Client: The target is a surface-adhesin E family protein from Novosphingobium sp.

Target sequence: MRIIKILAAAAVLQLCLAQPALADEPNWVRVTNSDNGESEHWIDSTSLKRKGDLVSYRERAEINDSDTDWASVIAFSQINCKTSMVHPVQLNITYTNGKSETVDNPDPEDWNAIEPDSVGSDIRDYVCKS

Starting minibinder: MSFLSNFSSKNYGESSERVLKFLKKNGISPRDLELEDIEEIYEAILEEDDDEDDEEEEEEILEYLYYLRKNGKAFEYFLRL

The predicted pose of the binder on its target:
Amino acid sequence: MRIIKILAAAAVLQLCLAQPALADEPNWVRVTNSDNGESEHWIDSTSLKRKGDLVSYRERAEINDSDTDWASVIAFSQINCKTSMVHPVQLNITYTNGKSETVDNPDPEDWNAIEPDSVGSDIRDYVCKS
Amino acid sequence: MSFLSNFSSKNYGESSERVLKFLKKNGISPRDLELEDIEEIYEAILEEDDDEDDEEEEEEILEYLYYLRKNGKAFEYFLRL
């Protein structure tokens, strides 16, 4: 029966398609470190979305700072590549005890100047290159 | 008996809009809220409106101010990385 052959081919395709999470999987590219070495910064290259001068992206910081209980953070942010301003939208914080918390920025107009020679400027240089 | 963790986001509705409008009007960034200022800001928000607030809205306004401060400190630290 052709349906059986289609189901067998669909089963193989379903194994390939049963990993739709692979199409949504992040691709973490290491971009920079903080000057004091207390954080490493990665960008998910699959998350870059450009709309005019705005680039939306996911970033990940791995933190080794004994003065905080943050172990890592995944942030969703926007950069205006023309004005060199960043708007952090949401943080997913993982603490050193393994617990996580999601924090939303309540201010849709919270745009921050990107300091020269900073982690932020290295991230801008990466995401604004097109 | 709602803790702030049970208000993880967005269920403040009109209370959040009222707080954010007040802060913006007065040049106060949510990230700059200090614990010692929250009660004064809360009372000023209630005074700006007329006397039609109910207890639930008043409680939500105060809870939202504490929520803003907590989140503001998190974003402040993130931006300093």
């Amino acid at each position: 029966m052709r349906i059986i052959k289609i189901l067998a081919a669909a089963a193989v395709l379903q194994l390939c398609l049963a990993q739709p999470a692979l199409a949504d999987e992040p691709n973490w590219v290491r971009v920079t470190n903080s000057d004091n070495g207390e954080s490493e910064h990665w960008i998910d290259s699959t998350s870059l979305k450009r709309k005019g001068d705005l680039v939306s992206y996911r970033e990940r910081a791995e933190i080794n700072d004994s003065d905080t209980d943050w172990a890592s953070v995944i942030a969703f942010s926007q950069i205006n590549c023309k004005t060199s301003m960043v708007h952090p939208v949401q943080l997913n914080i993982t603490y050193t005890n393994g617990k996580s918390e999601t924090v939303d920025n309540p201010d849709p107009e919270d745009w921050n100047a990107i300091e020269p020679d900073s982690v932020g400027s290295d991230i801008r240089d990466y995401v604004c290159k097109s | 008996m709602s803790f702030l963790s049970n208000f993880s986001s967005k269920n403040y509705g009109e209370s959040s809009e009222r707080v954010l409008k007040f802060l913006k009007k007065n040049g106060i960034s949510p990230r700059d809220l200090e614990l010692e200022d929250i009660e004064e800001i809360y009372e000023a928000i209630l005074e700006e409106d007329d006397d039609e607030d109910d207890e639930e809205e008043e409680e939500e306004i105060l809870e939202y101010l504490y929520y803003l401060r907590k989140n503001g400190k998190a974003f402040e630290y993130f931006l300093r990385l």

Consultant: All structures and binding outcomes here are computed predictions, not experimental measurements.

Client: What do binder mutations L4F and L62E do?

Consultant: The design is level with the start by the score. Neither position, one in a loop and one in helix 3, touches the target steadily before or after. The start remains the running best.

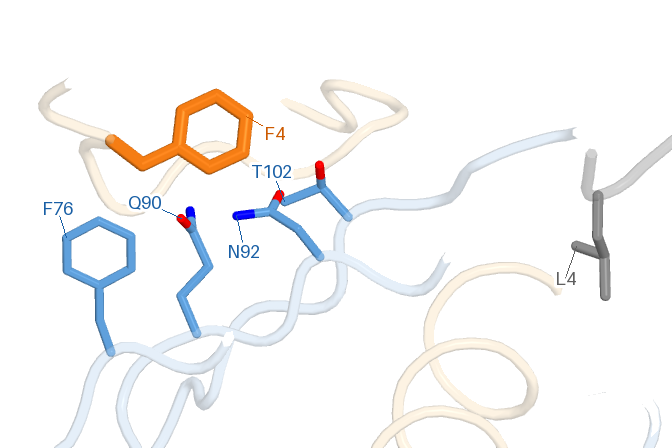
L4F near target F76, Q90, N92 and T102, with the old binder overlaid on the new pose, the old side chain gray, the new orange and target residues blue. Here and below, any dashes link polar atoms that lie close in one sampled model; the discussion ignores those that don't recur across predictions.

Client: And N71A with A74K, in helix 3?

Consultant: This step is superior by the score and becomes the running best. A71 gives up asparagine's hydrogen bond to the target's D104 backbone and only grazes V103 and P106. K74 keeps contact with target W70, adds I93, and takes over the salt bridge to E101 from binder K70. Lysine's long, positively tipped chain plausibly suits that greasy patch beside an acid, though neither mutation is isolated.

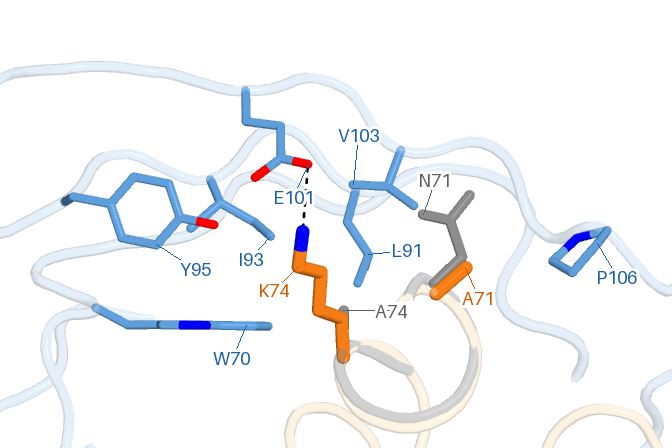
N71A and A74K beside target W70, I93, E101, V103 and P106.

Client: What about L20K and L81M?

Consultant: The score hardly moves, so neither stays. Position 20, in helix 1, loses a faint touch on target P106, which binder P30 now contacts. At the binder's tail, methionine preserves leucine's packing on target H41 and I63 and adds W70, apparently an adequate hydrophobic substitute.

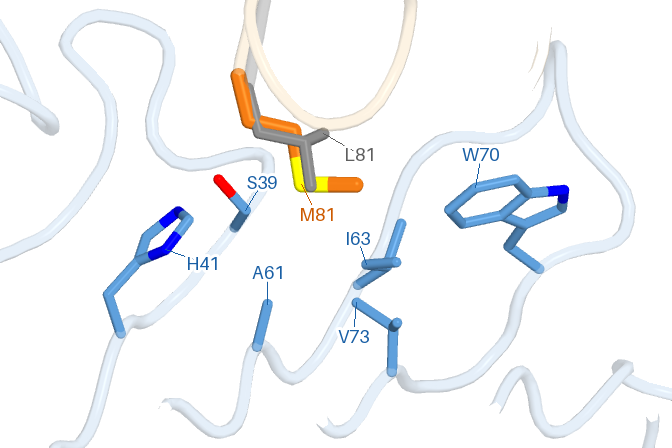
L81M among target H41, I63 and W70.

Client: L20A with L79F?

Consultant: They tie with the running best and are set aside. A20 lets go of target P106, while the larger F79, in helix 3, trades target P88 for V86 and N112. Binder R31 stops packing on target D110.

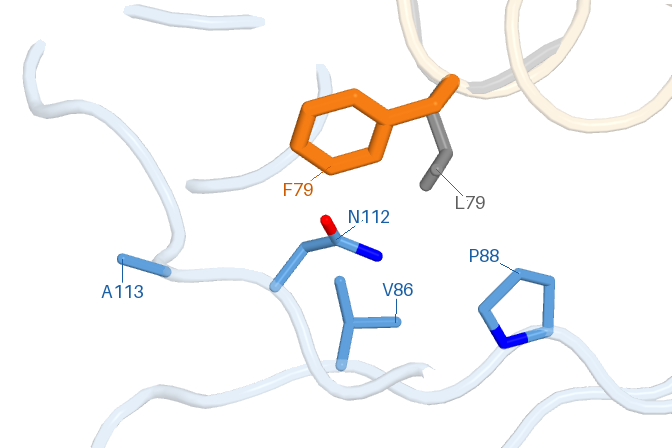
L79F near target V86, P88 and N112.

Client: How do S29I and F75I fare?

Consultant: By the score they are far inferior, and both are dropped. Loop residue S29 only brushes target D107, whereas F75, in helix 3, spreads over target P88 to L91 and V103 to N105. The variant cannot be placed reliably on the target, so its contacts cannot tell us which mutation is responsible.

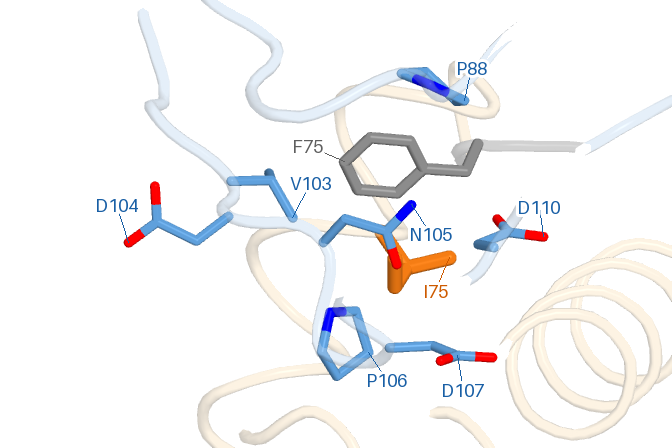
F75I overlaid on the earlier pose, near target P88, V103 and N105.

Client: Suppose L79F comes with R31Y.

Consultant: That is inferior by the score and is not kept. In the binder's loop, R31 forms a salt bridge with target D110 and a hydrogen bond to N112. Tyrosine hydrogen-bonds to N105 and D110 but has no charge. F79 contacts target P88 and N112, while binder F78 loses P88. Since L79F is tolerated alongside L20A, the missing charge is the likelier cause.

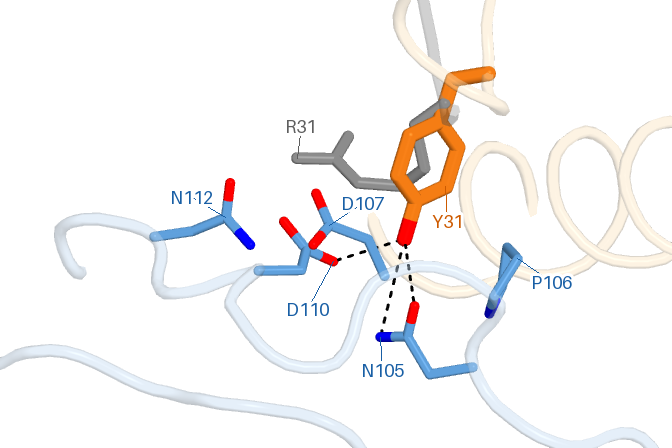
R31Y beside target N105, D110 and N112.

Client: What happens with E60M and K74L?

Consultant: The result is comparable, leaving the running best unchanged. Position 60, in helix 3, stays off the target. L74 packs against target W70, I93 and V103. Binder K70 resumes the salt bridge with target E101, and binder Y67 bonds to the target's D104 backbone, perhaps compensating for the lost lysine.

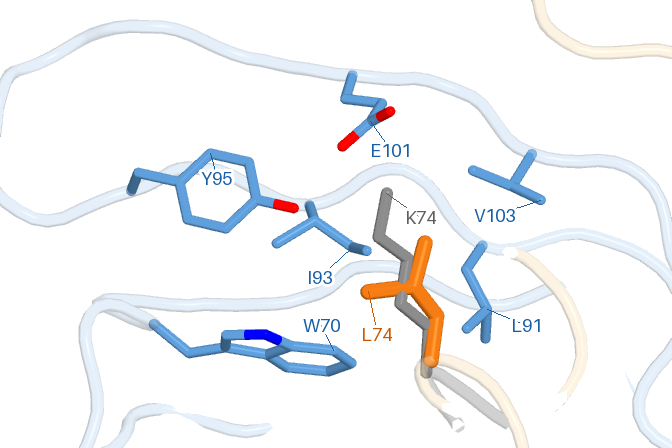
K74L among target W70, I93, E101 and V103.

Client: And R31K plus L81E?

Consultant: The score rates this step inferior, so it is discarded. K31 retains the salt bridge to target D110 and the bond to N112, though with less packing. E81 leaves target H41 and I63 for V119. A charged tail probably suits leucine's hydrophobic site poorly, but either mutation could contribute.

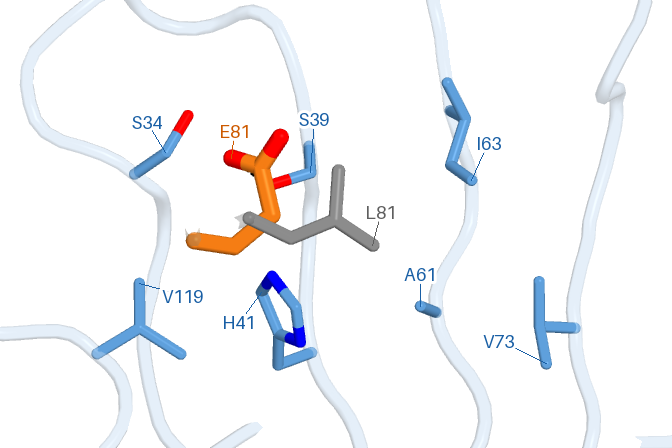
L81E near target H41, I63 and V119.

Client: What about S29N and L81N?

Consultant: These are inferior by the score and go no further. N29 loses the light touch on target D107, and binder R31 packs less on D110. N81 merely skims target S39, H41 and V119, suggesting that a polar amide cannot replace leucine's packing.

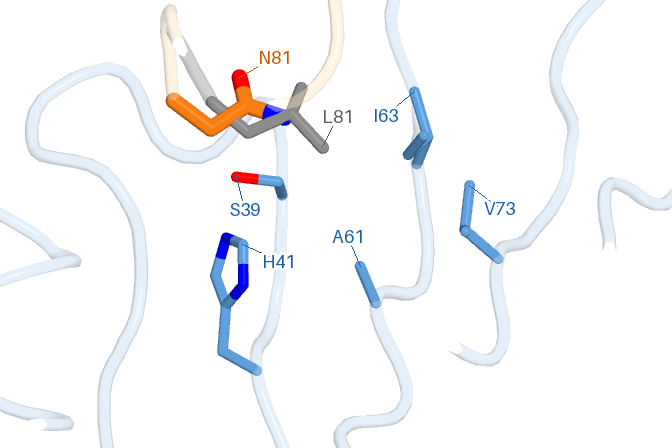
L81N near target S39, H41 and I63.

Client: F3N with E58K?

Consultant: They make no real difference and are left out. Neither the loop position nor the helix 3 position has a steady partner on the target, although binder P30 picks up target P106.

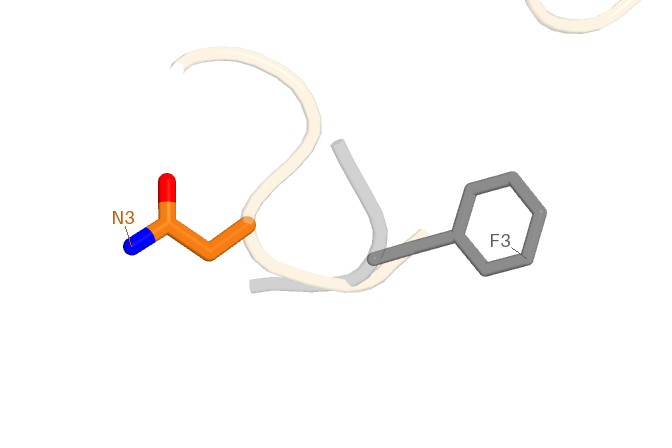
F3N, with the old binder overlaid on the new pose and no target residue near enough to draw.

Client: How about K74R and L81S?

Consultant: The pair is inferior by the score, so the running best stands. R74 keeps lysine's contacts and adds a hydrogen bond to target Y95. Little S81 abandons target H41 and I63, scarcely reaching V119, and binder R31 again packs less on D110. The pattern points toward the polar tail as the cost.

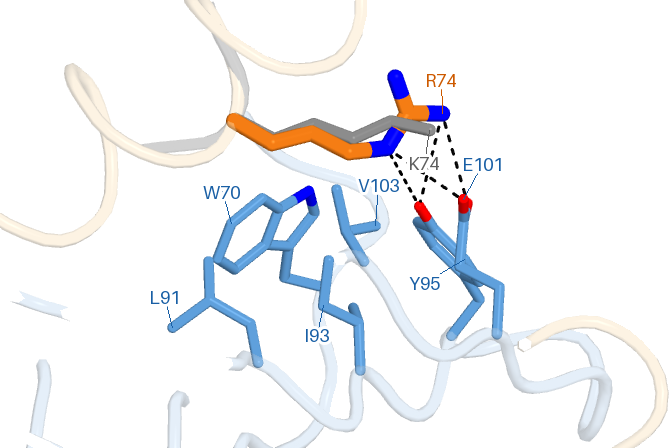
K74R beside target W70, I93, Y95 and E101.

Client: What do G72L and Y77K do in helix 3?

Consultant: They give a design that is superior by the score, and both join the running best. Leucine packs on target D110, where glycine offers no contact, and generally favors a helix more. K77 stays against target W70, replacing tyrosine's hydrogen bond to D65 with one to T68.

Binder Y64 now packs on target P106 and bonds to its backbone, while Y67 bonds to the target's D104 backbone. Binder R31, K74 and F78 each lose some packing. The gain may reflect this wider adjustment, and neither mutation can take sole credit.

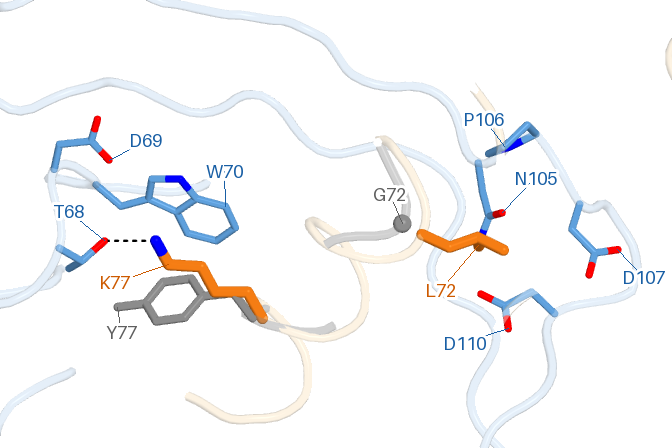
G72L and Y77K near target T68, W70, P106 and D110.

Client: And S8I with L72F?

Consultant: This is far inferior by the score and is rejected. Loop residue 8 loses its faint contact with target D104, and the binder docks differently. F72 leaves target D110 for P88, L91 and V103 to N105, the patch binder F75 covers in the running best. A second aromatic ring may be competing for that site.

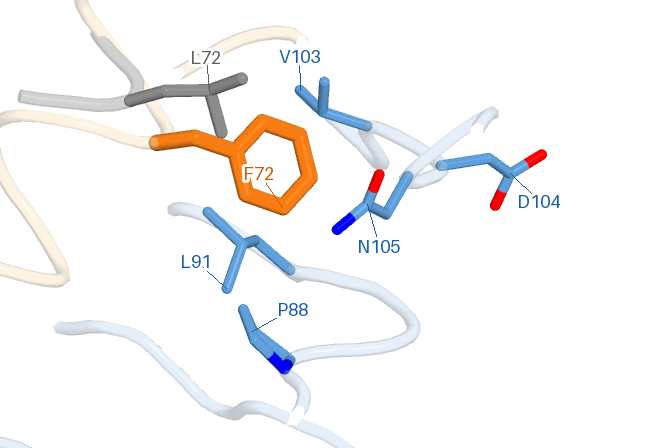
L72F near target P88, L91 and V103, with the old binder overlaid on the new pose.

Client: L20V and L65A?

Consultant: By the score, the design is far inferior, so neither carries forward. V20 loses glancing contacts with target P106 to P108, and position 65, in helix 3, has none either way. Binder Y64 loses both its packing and its bond at target P106, though L72 gains contact there. Shrinking two leucines may disturb the binder's own core, which the interface contacts cannot confirm.

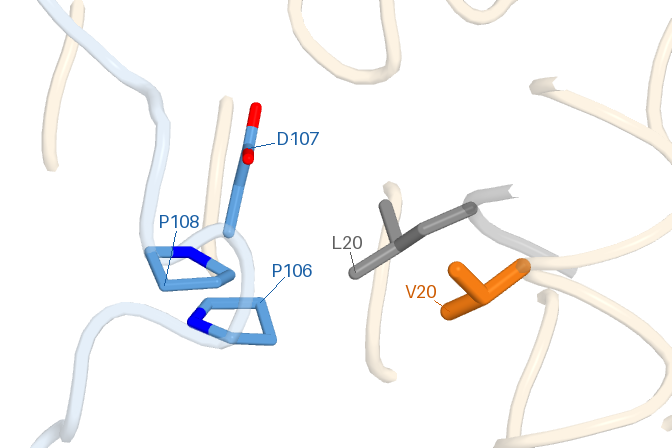
L20V near target P106, D107 and P108.

Client: What if F75I is paired with S8T?

Consultant: That scores on a par with the running best, which stays. T8 grazes target D104 as serine does. I75 holds target P88, L91 and N105 but releases V89, Q90, V103 and D104. A smaller hydrophobic residue can evidently serve here, so the earlier collapse may depend on S29I or on that older design.

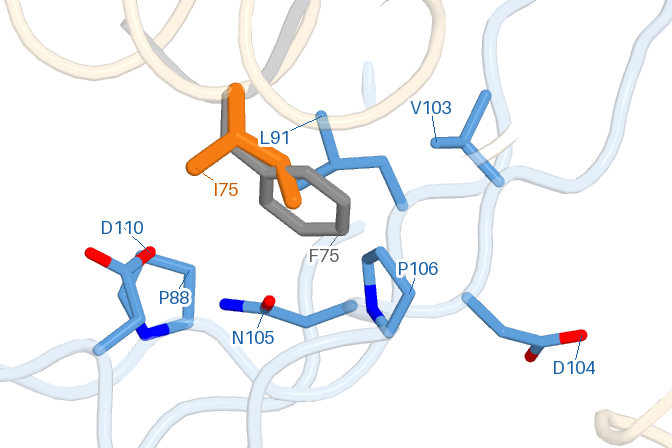
F75I among target P88, L91, V103 and N105.

Client: And F75I paired with L20V?

Consultant: This combination is inferior by the score and is not adopted. I75 makes the same reduced contacts, V20 again leaves the target, and binder L72 adds target P106. The comparison casts suspicion on L20V. Lysine and alanine are tolerated there in an earlier design, so valine's poor fit in helices may matter more than the lost contact.

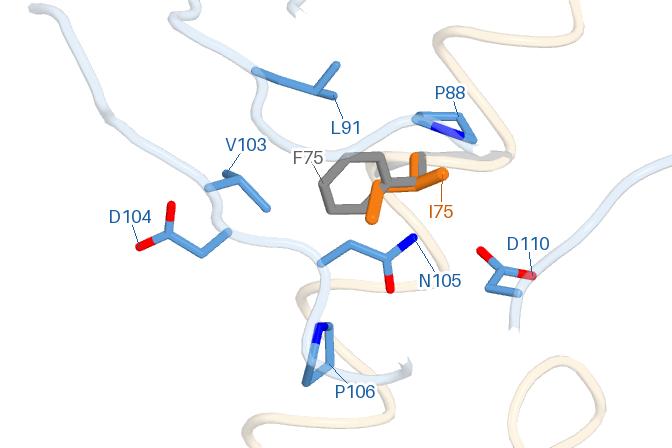
F75I near target P88, L91, N105 and P106.

Client: How do F78L and L81F compare?

Consultant: They come out about even and are not retained. In helix 3, F78 touches target E59, W70, V73, A75 and L91, whereas leucine keeps only L91. F81 gives up target H41 but packs on I63 and W70, possibly offsetting some of that loss.

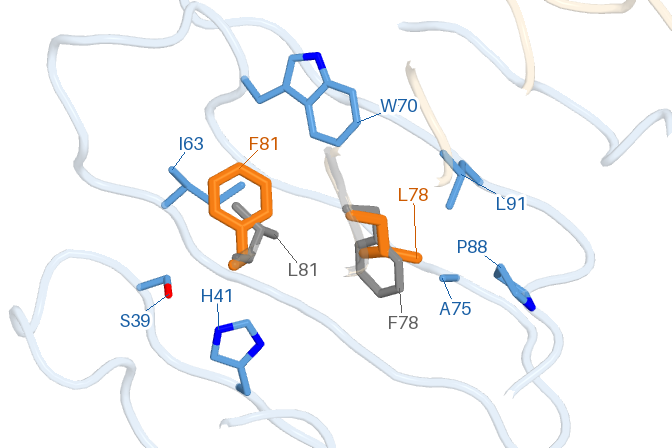
F78L and L81F among target H41, I63, W70 and L91.

Client: E17A with D50E?

Consultant: The score is essentially unchanged, and the running best holds. Both sites, in helix 1 and a loop respectively, lack steady target contacts before and after.

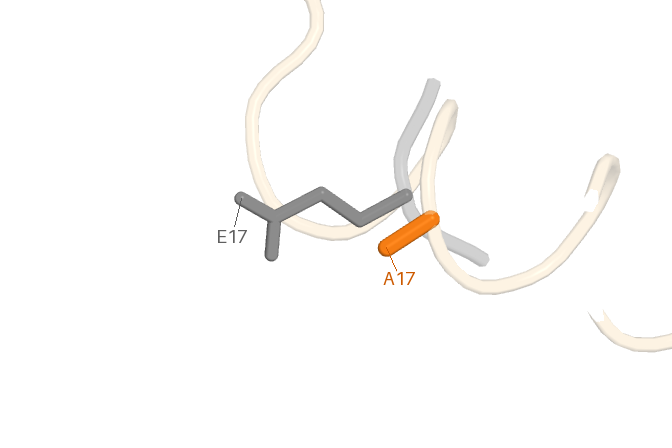
E17A, with no target residue close enough to draw.

Client: Which design is best overall?

Consultant: The one carrying N71A, G72L, A74K and Y77K. It is far superior to the start by the score, with a confidently predicted interface.

Final sequence: MSFLSNFSSKNYGESSERVLKFLKKNGISPRDLELEDIEEIYEAILEEDDDEDDEEEEEEILEYLYYLRKALKKFEKFLRL

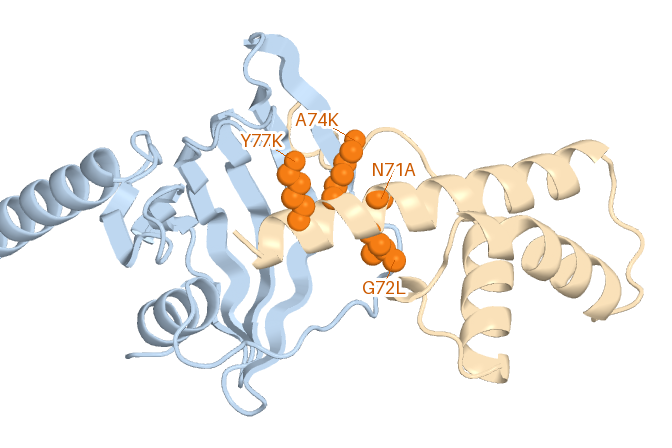
The final complex, with the target pale blue, the binder pale orange and side chains that differ from the start as orange spheres.

Client: So what does this target want from a binder?

Consultant: The predictions favor a hydrophobic face along helix 3 and the tail. Binder F75 covers the target's P88, L91 and V103 patch, F78 lies against target W70 and V73, and L79 meets target P88 and N112. Leucine, methionine or phenylalanine at 81 reaches target I63. Binder Y64, Y67, L68 and A71 surround target P106, with the tyrosines bonding to the target's backbone, and L72 rests on target D110.

Around that face, they favor long, positive side chains: binder R31 for target D110, K74 for target E101, and K77 for target W70 and T68. Leucine at 74 also appears tolerable.

They disfavor polar or acidic residues at binder position 81, tyrosine at 31, phenylalanine at 72 and valine at 20, and urge caution with S29I and L65A. All of these come from paired mutations, so individual blame remains an inference.